The target is a PepSY domain-containing protein from Alphaproteobacteria: MVTAEPSRGPVFIAGDQPVTEDQLRQKLQSDGWSNVQIVRDGRYLEAIGSKSGQTTKVSVDAQTGRLRSADDDDED

The starting binder is a nanobody (VHH) of 120 residues: EVQLVESGGGLVKPGGSLRLSCAASGFTIRRNTMAWFRQAPGKEREFVSAIFRGESTISADSVKGRFTISRDNAKNSLYLQMNSLRAEDTAVYYCAAVREGGYEQVHGYWGQGTLVTVSS

Predicted structure:
Amino acid sequence: MVTAEPSRGPVFIAGDQPVTEDQLRQKLQSDGWSNVQIVRDGRYLEAIGSKSGQTTKVSVDAQTGRLRSADDDDED
Amino acid sequence: EVQLVESGGGLVKPGGSLRLSCAASGFTIRRNTMAWFRQAPGKEREFVSAIFRGESTISADSVKGRFTISRDNAKNSLYLQMNSLRAEDTAVYYCAAVREGGYEQVHGYWGQGTLVTVSS
């Protein structure tokens, strides 16, 4: 069974085209991130960098520009 | 209550290898993004490598091909295999847990560090 449901998180990068690494980098830099590195993992772009001195990551659905909807990772 | 404790640092000759370990307590690493950073004397802390929930990894260009990040969820531990070590790799290495961002989520956890010295 193949089910590819789009991310349901908030829009992070608006647009009608798939998100590129360059677009994500620009967005993150404009949001105050530095030392940004990005890797594609399937339909997601996984980014890590520094914001306000804190290591931070985001996962963005490249097709929709939305933040990856979380499974509930608060278990335990 | 959350702790990250690094170990495995030491003195090694150029070209040698070391394996760093990071034992996590107070949370499970399985669903977290985990990373290694390092700080050389007189320099800012720099990113080394990260492993994401989906097993994708990112490494700094300076260590690609030489360092490999991995984790063992059963032992709740993170590892960094360092091969082909160079003098420029000398630093205190820090384990870190990276929380999800995109919404003012900037909190992370750091260990106390383990010293790696690469010298003839």

The site centres on the target's strands, where the hydrophobic V39 and I48 lie among polar and charged residues such as Q37, D41, E46, T55 and K57. From the nanobody's CDR2, F52 rests against target V39, E46 and K57, I58 covers Q37 through V39, and S56 hydrogen-bonds to D41. Framework residues F37 and F47 meet target T55 and Q37/I48, respectively. In CDR3, V98, E100 and G101 all engage target K57, while Y103 reaches the target's loop residues P10 and L67. CDR1 adds T33 against K57 and a salt bridge from R31 to target D73.

All structures and changes in binding described here come from computation, and none has been measured. Residues are numbered sequentially along each chain, with no antibody numbering scheme. Every mutation is in the nanobody, and each mutant is compared with the parent, meaning the best design up to that point.

G54T, in CDR2, is predicted to be damaging. The glycine only grazes target D41, and with threonine the nanobody cannot be placed reliably on the target, so there are no new contacts to read. Threonine branches right beside the backbone, which may suit this part of the loop poorly.

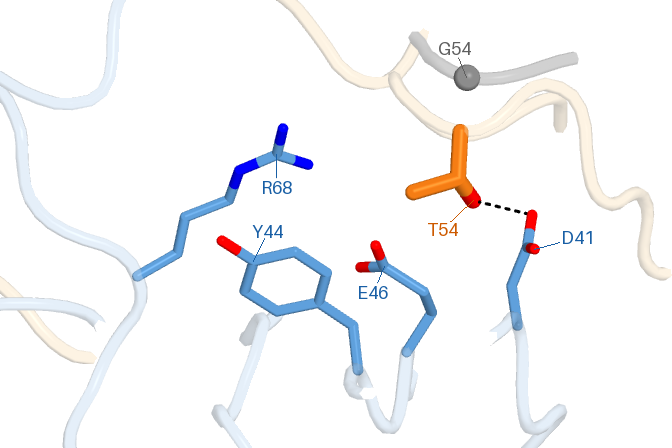
G54T is shown with target D41, Y44, E46 and R68, with the old side chain in gray, the new one in orange and the target's residues in blue. Here and below, any dashes link polar atoms that lie close in one sampled model; the text goes by what most predictions agree on, which may be fewer bonds.

F52W, also in CDR2, is inferior by the score. The phenylalanine lies against target V39, E46 and K57, whereas the mutant yields no trustworthy model of the complex. Both side chains are aromatic, so a reasonable inference is that the larger tryptophan does not fit the space between these residues.

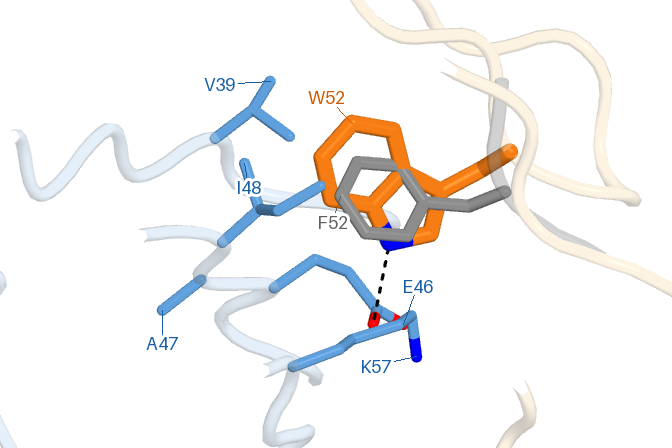
F52W is shown among target V39, E46, A47, I48 and K57.

In CDR3, V106P is predicted to be tolerated, with no real gain, and the parent stays. Valine brushes target T55 and T56, and proline keeps no lasting contact. Elsewhere, binder S56 settles against target V39 and binder I58 against I48. The valine side chain seems to contribute little that would be missed.

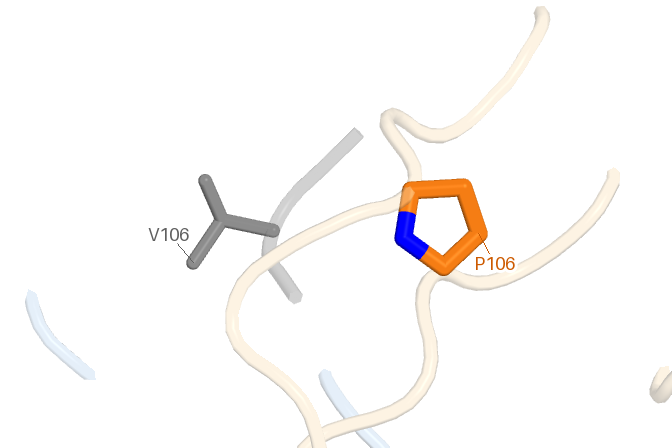
V106P is shown with the old binder laid onto the new pose and no target residue near enough to draw.

At the same position, V106T is predicted to strengthen binding, and this mutant becomes the parent. Threonine has valine's shape with a hydroxyl in place of a methyl, and it holds no steady contact where valine skimmed T55 and T56. The gains appear in CDR2: R53 meets target R68, the G54 backbone hydrogen-bonds to D41, and S56 reaches V39. Binder F47 loses target Q37. The benefit therefore looks indirect, and the contacts do not show how it arises.

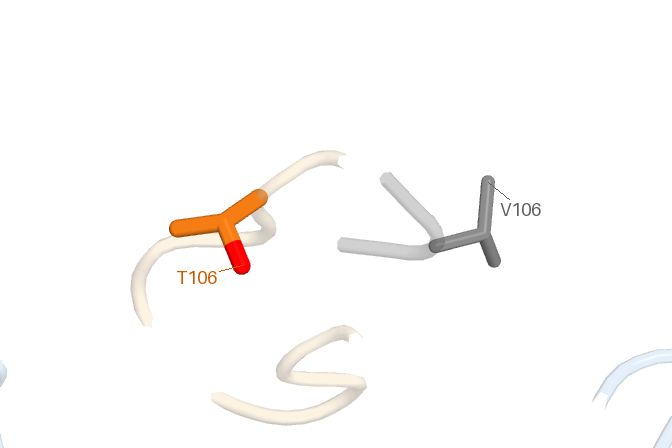
V106T is shown with the old binder superimposed on the new pose and no target residue within drawing range.

The CDR2 mutation I58L is predicted to weaken binding. In the parent, isoleucine spans target Q37, I38, V39 and I48. Leucine keeps the stretch from Q37 to V39 but loses I48. The side chains are isomers, so the likely issue is shape: moving the branch point gives up a hydrophobic contact.

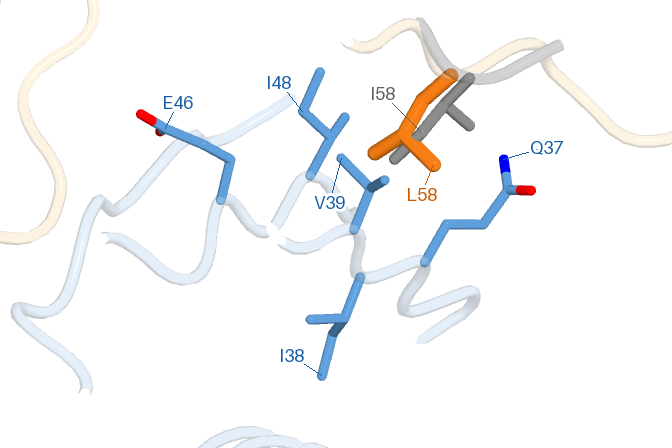
I58L is shown beside target Q37, I38, V39, E46 and I48.

R99L, in CDR3, is predicted to be severely damaging. The parent's arginine lies along target Q54 and T56 and hydrogen-bonds to both, while its backbone pairs with that of K57. Leucine retains none of this, and the nanobody shifts. The backbone hydrogen bonds from binder G54 to D41 and from binder G101 to K57 disappear, and new packing by F47 and Y103 does not compensate. A long hydrogen-bond donor probably helps anchor the loop on this polar stretch.

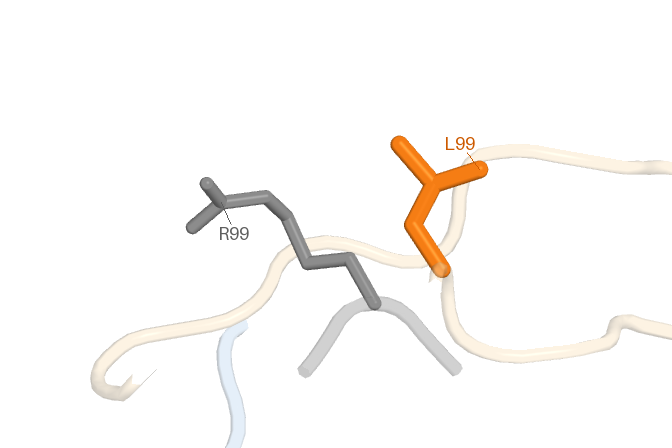
R99L is shown with the old binder laid onto the new pose, without any target residue close enough to include.

E104L, further along CDR3, is far inferior by the score. The glutamate makes only glancing contact with target A70, yet the mutant has no dependable pose. So light a contact does not explain so large a loss.

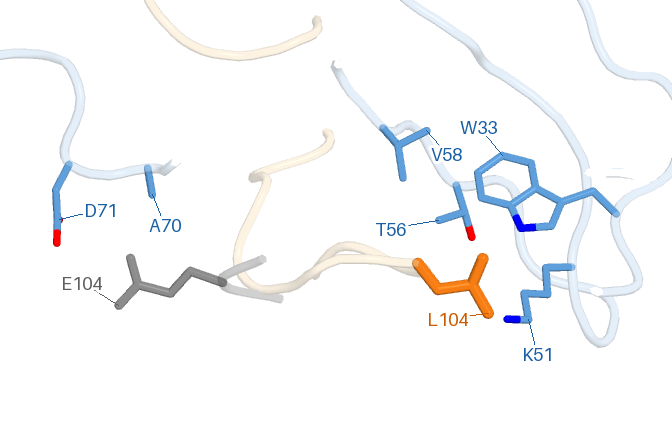
E104L is laid onto the earlier design's pose, with target W33, K51, T56, V58, A70 and D71.

E104Y is predicted to weaken binding greatly. Tyrosine replaces the same marginal contact with A70, and again the complex cannot be modelled with confidence. Since an aliphatic and an aromatic replacement fare alike, the glutamate's negative charge may be what matters, perhaps through attraction to the nearby target K51.

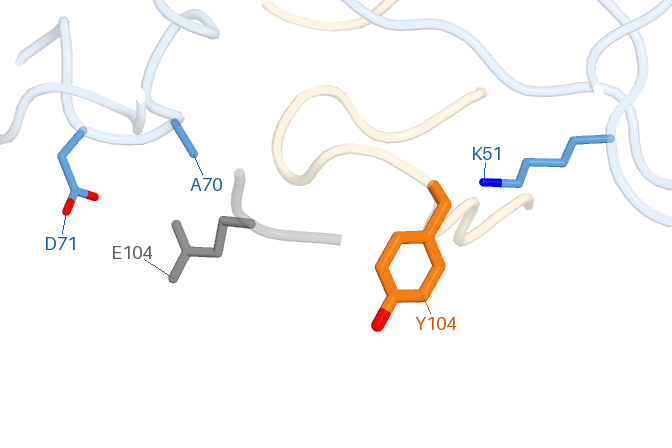
E104Y is laid onto the earlier design's pose, with target K51, A70 and D71.

Next door, Y103E is predicted to be damaging. The tyrosine spreads over target P10, L67 and S69, whereas glutamate reaches only P10. Binder E104 gains a hydrogen bond to the backbone of target A70, which is apparently not enough. Proline and leucine offer a nonpolar surface that probably suits a ring better than a carboxylate.

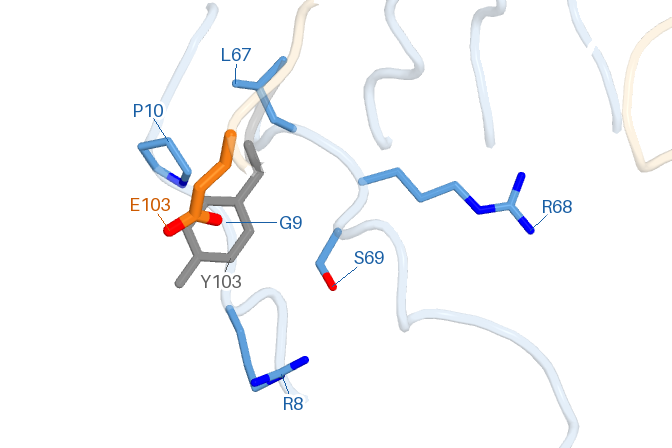
Y103E is shown with target R8, G9, P10, L67, R68 and S69.

R99Y is inferior to the parent by the score. In place of arginine's hydrogen bonds to target Q54, T56 and the K57 backbone, tyrosine manages only a faint touch on K57. Its hydroxyl could donate a hydrogen bond, but the rigid ring may be unable to position it. Together with R99L, this suggests that bulk cannot stand in for arginine's flexible, polar reach.

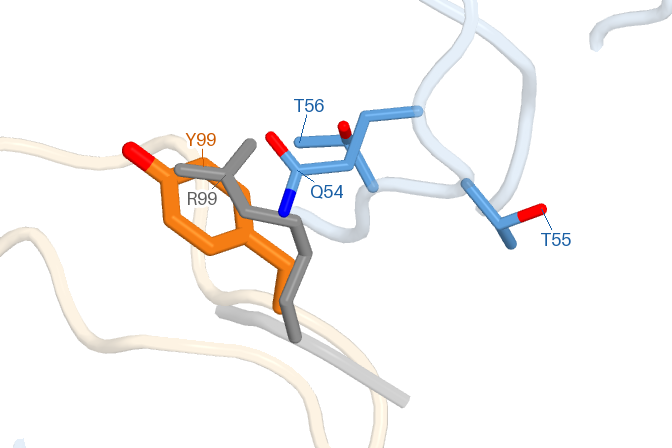
R99Y is shown near target Q54, T55 and T56.

Back in CDR2, G54A is predicted to be neutral and is not carried forward. Alanine preserves the backbone hydrogen bond to target D41 and adds packing against it, and binder S56 gains its own backbone hydrogen bond to D41. The position evidently has room for a side chain, although these extra contacts bring no clear advantage.

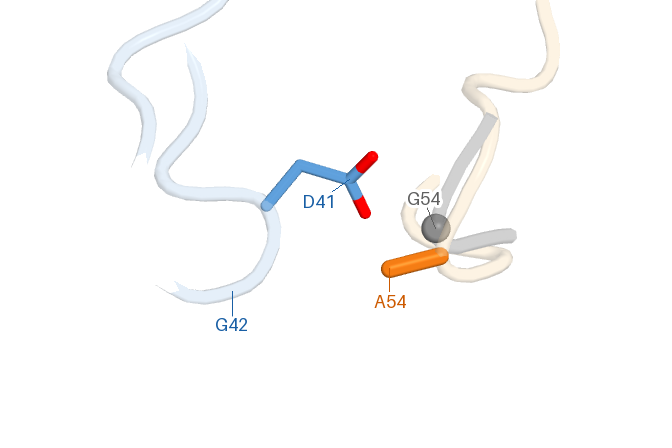
G54A is shown beside target D41 and G42.

The neighbouring mutation E55P is predicted to weaken binding. Glutamate is just within reach of target D41, proline has no persistent contact, and binder E100 stops packing against target K57. Because little is lost at position 55 itself, the cost may come from proline restricting the backbone and removing its amide hydrogen.

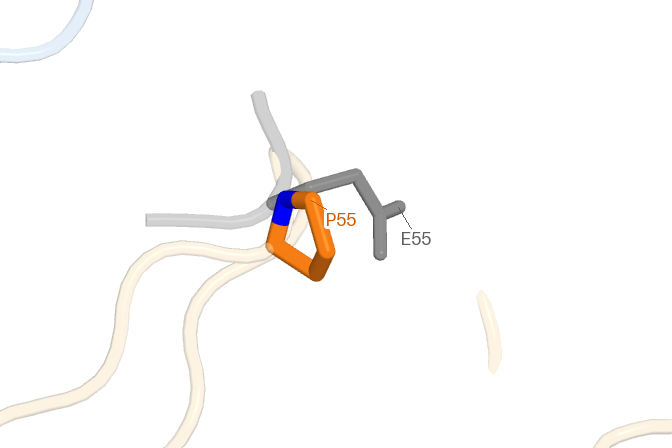
E55P is shown with no target residue near enough to draw.

G54L is predicted to be advantageous and joins V106T in the parent. Leucine keeps the backbone hydrogen bond to target D41 and lays its side chain against that residue. The pose shifts: binder F52 gains packing with D41 and K57, and binder F47 with T55, while binder V98 leaves I48, T55 and T56. Alanine makes the same kinds of local contact without a gain, so the repositioning may be what helps. Size alone cannot account for the G54T result, which may reflect threonine's branching or the different parent it is made in.

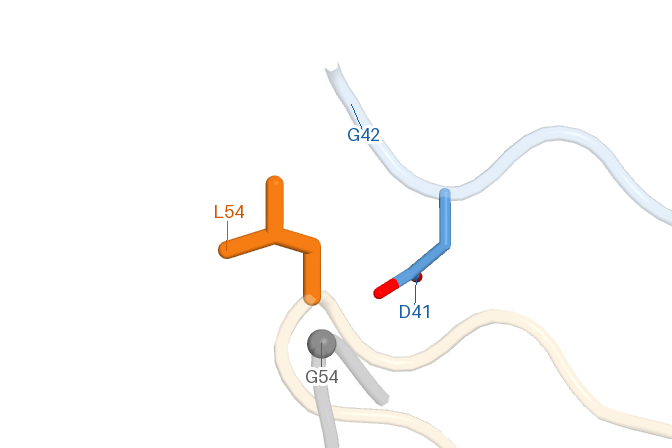
G54L is shown with target D41 and G42.

R53N, in the same loop, is inferior by the score. Both residues hydrogen-bond to target D41 through the backbone, but only arginine lies against target R68. Asparagine removes that close approach of positive charges and the packing with it. The nanobody moves again, restoring V98's former contacts while losing those of binder F47 with T55, F52 with I48 and the E55 backbone with D41. Arginine may help hold the parent's pose, with the acidic target D73 nearby to offset the repulsion.

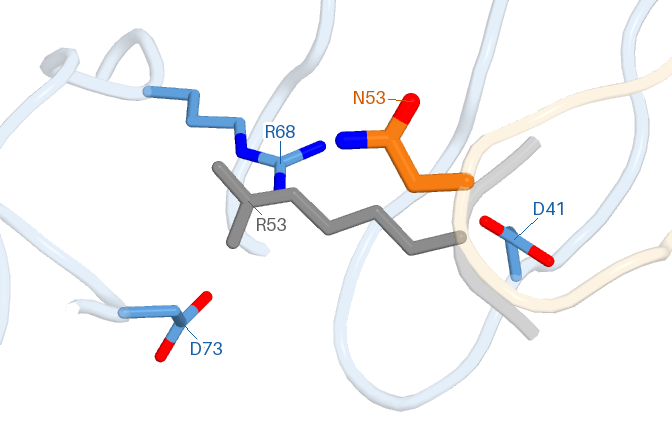
R53N is shown among target D41, R68 and D73.

In CDR3, G101W is predicted to be tolerated, leaving the parent unchanged. In this parent the glycine only skirts target R68, S69 and A70, and tryptophan finds no stable partner. Binder E100 loses its packing with R68, and binder T106 with T56, at no evident cost. The large ring is presumably accommodated away from the interface.

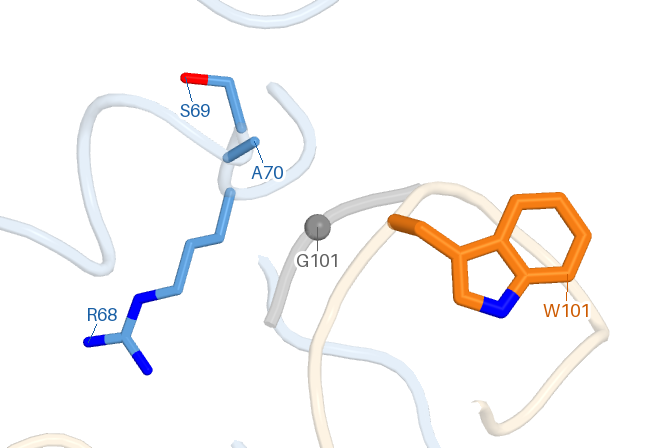
G101W is shown with target R68, S69 and A70.

Y103D is predicted to be damaging. In the current pose, the tyrosine sits against target F12 and W33 and hydrogen-bonds to D31 and W33. Aspartate holds none of these contacts, and the nanobody shifts: binder R53 and V98 gain packing, but F47 loses target T55 and I58 loses I48. As with Y103E, an acidic side chain seems a poor substitute for the broad ring, even though the ring's modelled partners differ between the two parents.

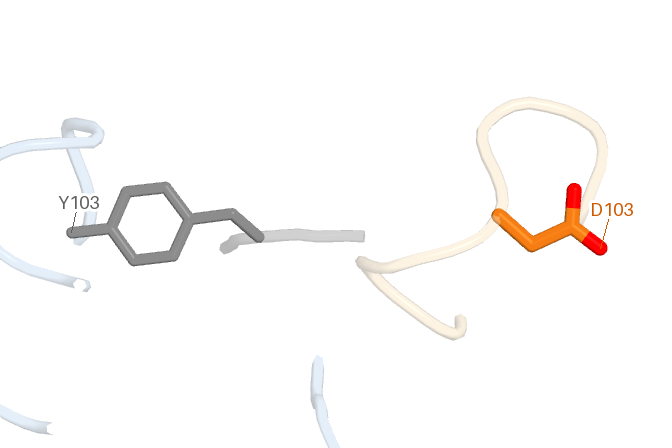
Y103D is shown with the old binder laid onto the new pose and no target residue in drawing range.

H107F, in CDR3, is superior by the score and is carried forward with G54L/V106T. Histidine has no consistent contact, whereas phenylalanine rests on target I48 and T55, which binder V98 vacates with G54L. A nonpolar ring plausibly suits the isoleucine and the threonine's methyl group. Binder Y103 also gains target G9, R68 and S69, while the F52 contact with I48, the E55 backbone bond to D41 and the E100 salt bridge with K57 are lost.

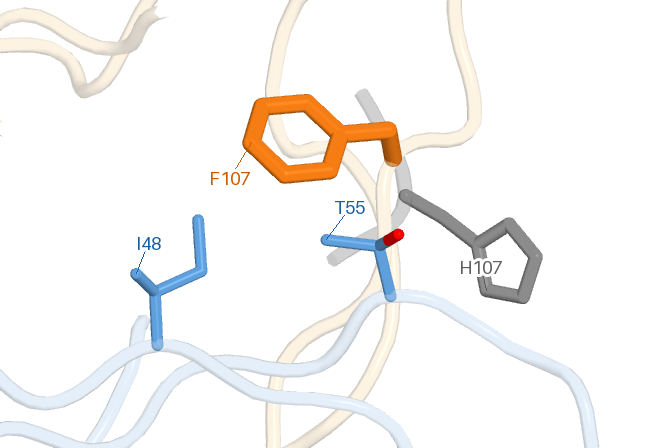
H107F is shown beside target I48 and T55.

Q105N leaves predicted binding about the same and is not kept. This CDR3 glutamine bonds to target K57 both backbone to backbone and through a further hydrogen bond. The shorter asparagine retains only the backbone pairing, and binder R31 picks up target D76. The backbone interaction may be the more important one here.

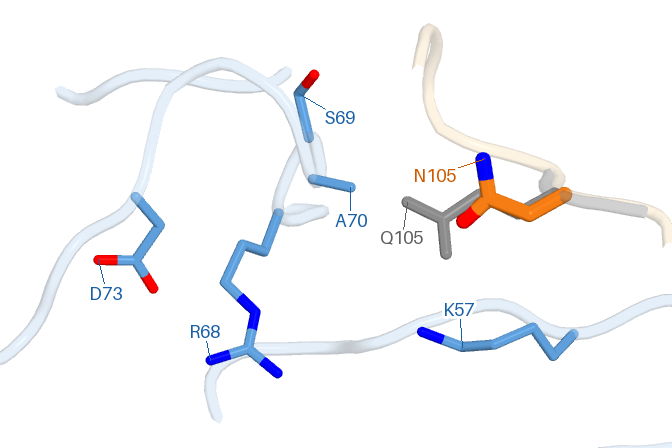
Q105N is shown with target K57, R68, S69, A70 and D73.

E55D, in CDR2, is level with the parent by the score, so the parent stands. Either acid makes only passing contact with target D41, and binder T106 gains packing with T56. Set beside E55P, this suggests that side-chain length matters less here than backbone freedom or the retained charge.

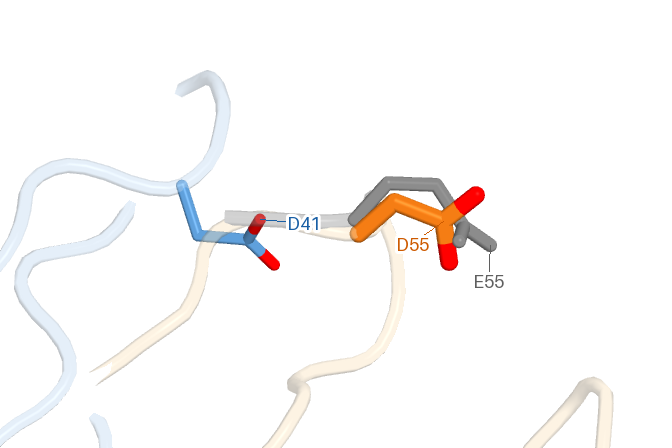
E55D is shown near target D41.

The best design overall is G54L/V106T/H107F, which is far superior to the start by the score and has a confidently predicted interface: EVQLVESGGGLVKPGGSLRLSCAASGFTIRRNTMAWFRQAPGKEREFVSAIFRLESTISADSVKGRFTISRDNAKNSLYLQMNSLRAEDTAVYYCAAVREGGYEQTFGYWGQGTLVTVSS

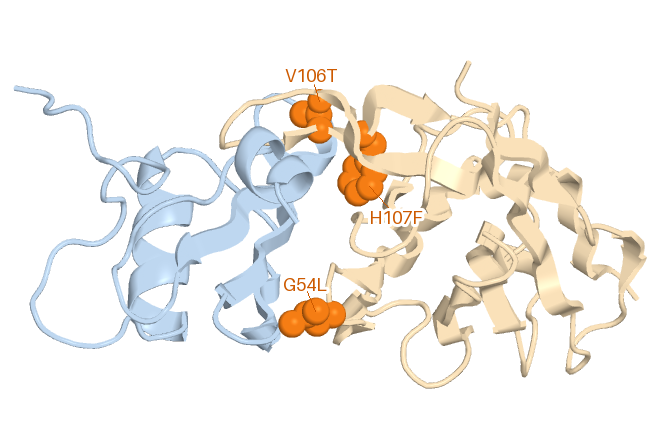
The whole final complex is shown with the target in pale blue, the binder in pale orange and the side chains that differ from the start as orange spheres.

The predictions favor a binder that covers the target's V39, I48 and T55 with well-fitted nonpolar side chains: phenylalanine at 37, 47, 52 and 107, and isoleucine at 58. Around target D41, they favor backbone hydrogen bonds from binder positions 53, 54 and 56, with leucine at 54 and arginine at 53, which forms salt bridges with target D73 and D76 in the final model. In CDR3, they favor tyrosine at 103 against target P10 and L67, glutamate at 104, which ends up in a salt bridge with target K51, backbone pairing between 105 and target K57, and threonine at 106, which comes to rest on target Q54. Arginine is preferred at 99, although it is tested only in an earlier pose and is not among the final contacts.

Binder positions 55, 101 and 105 show some latitude, accepting aspartate, tryptophan and asparagine, respectively. The predictions disfavor a larger ring at 52, asparagine at 53, threonine at 54, proline at 55, leucine at 58, an acid at 103, and leucine or tyrosine in place of the charged residues at 99 and 104.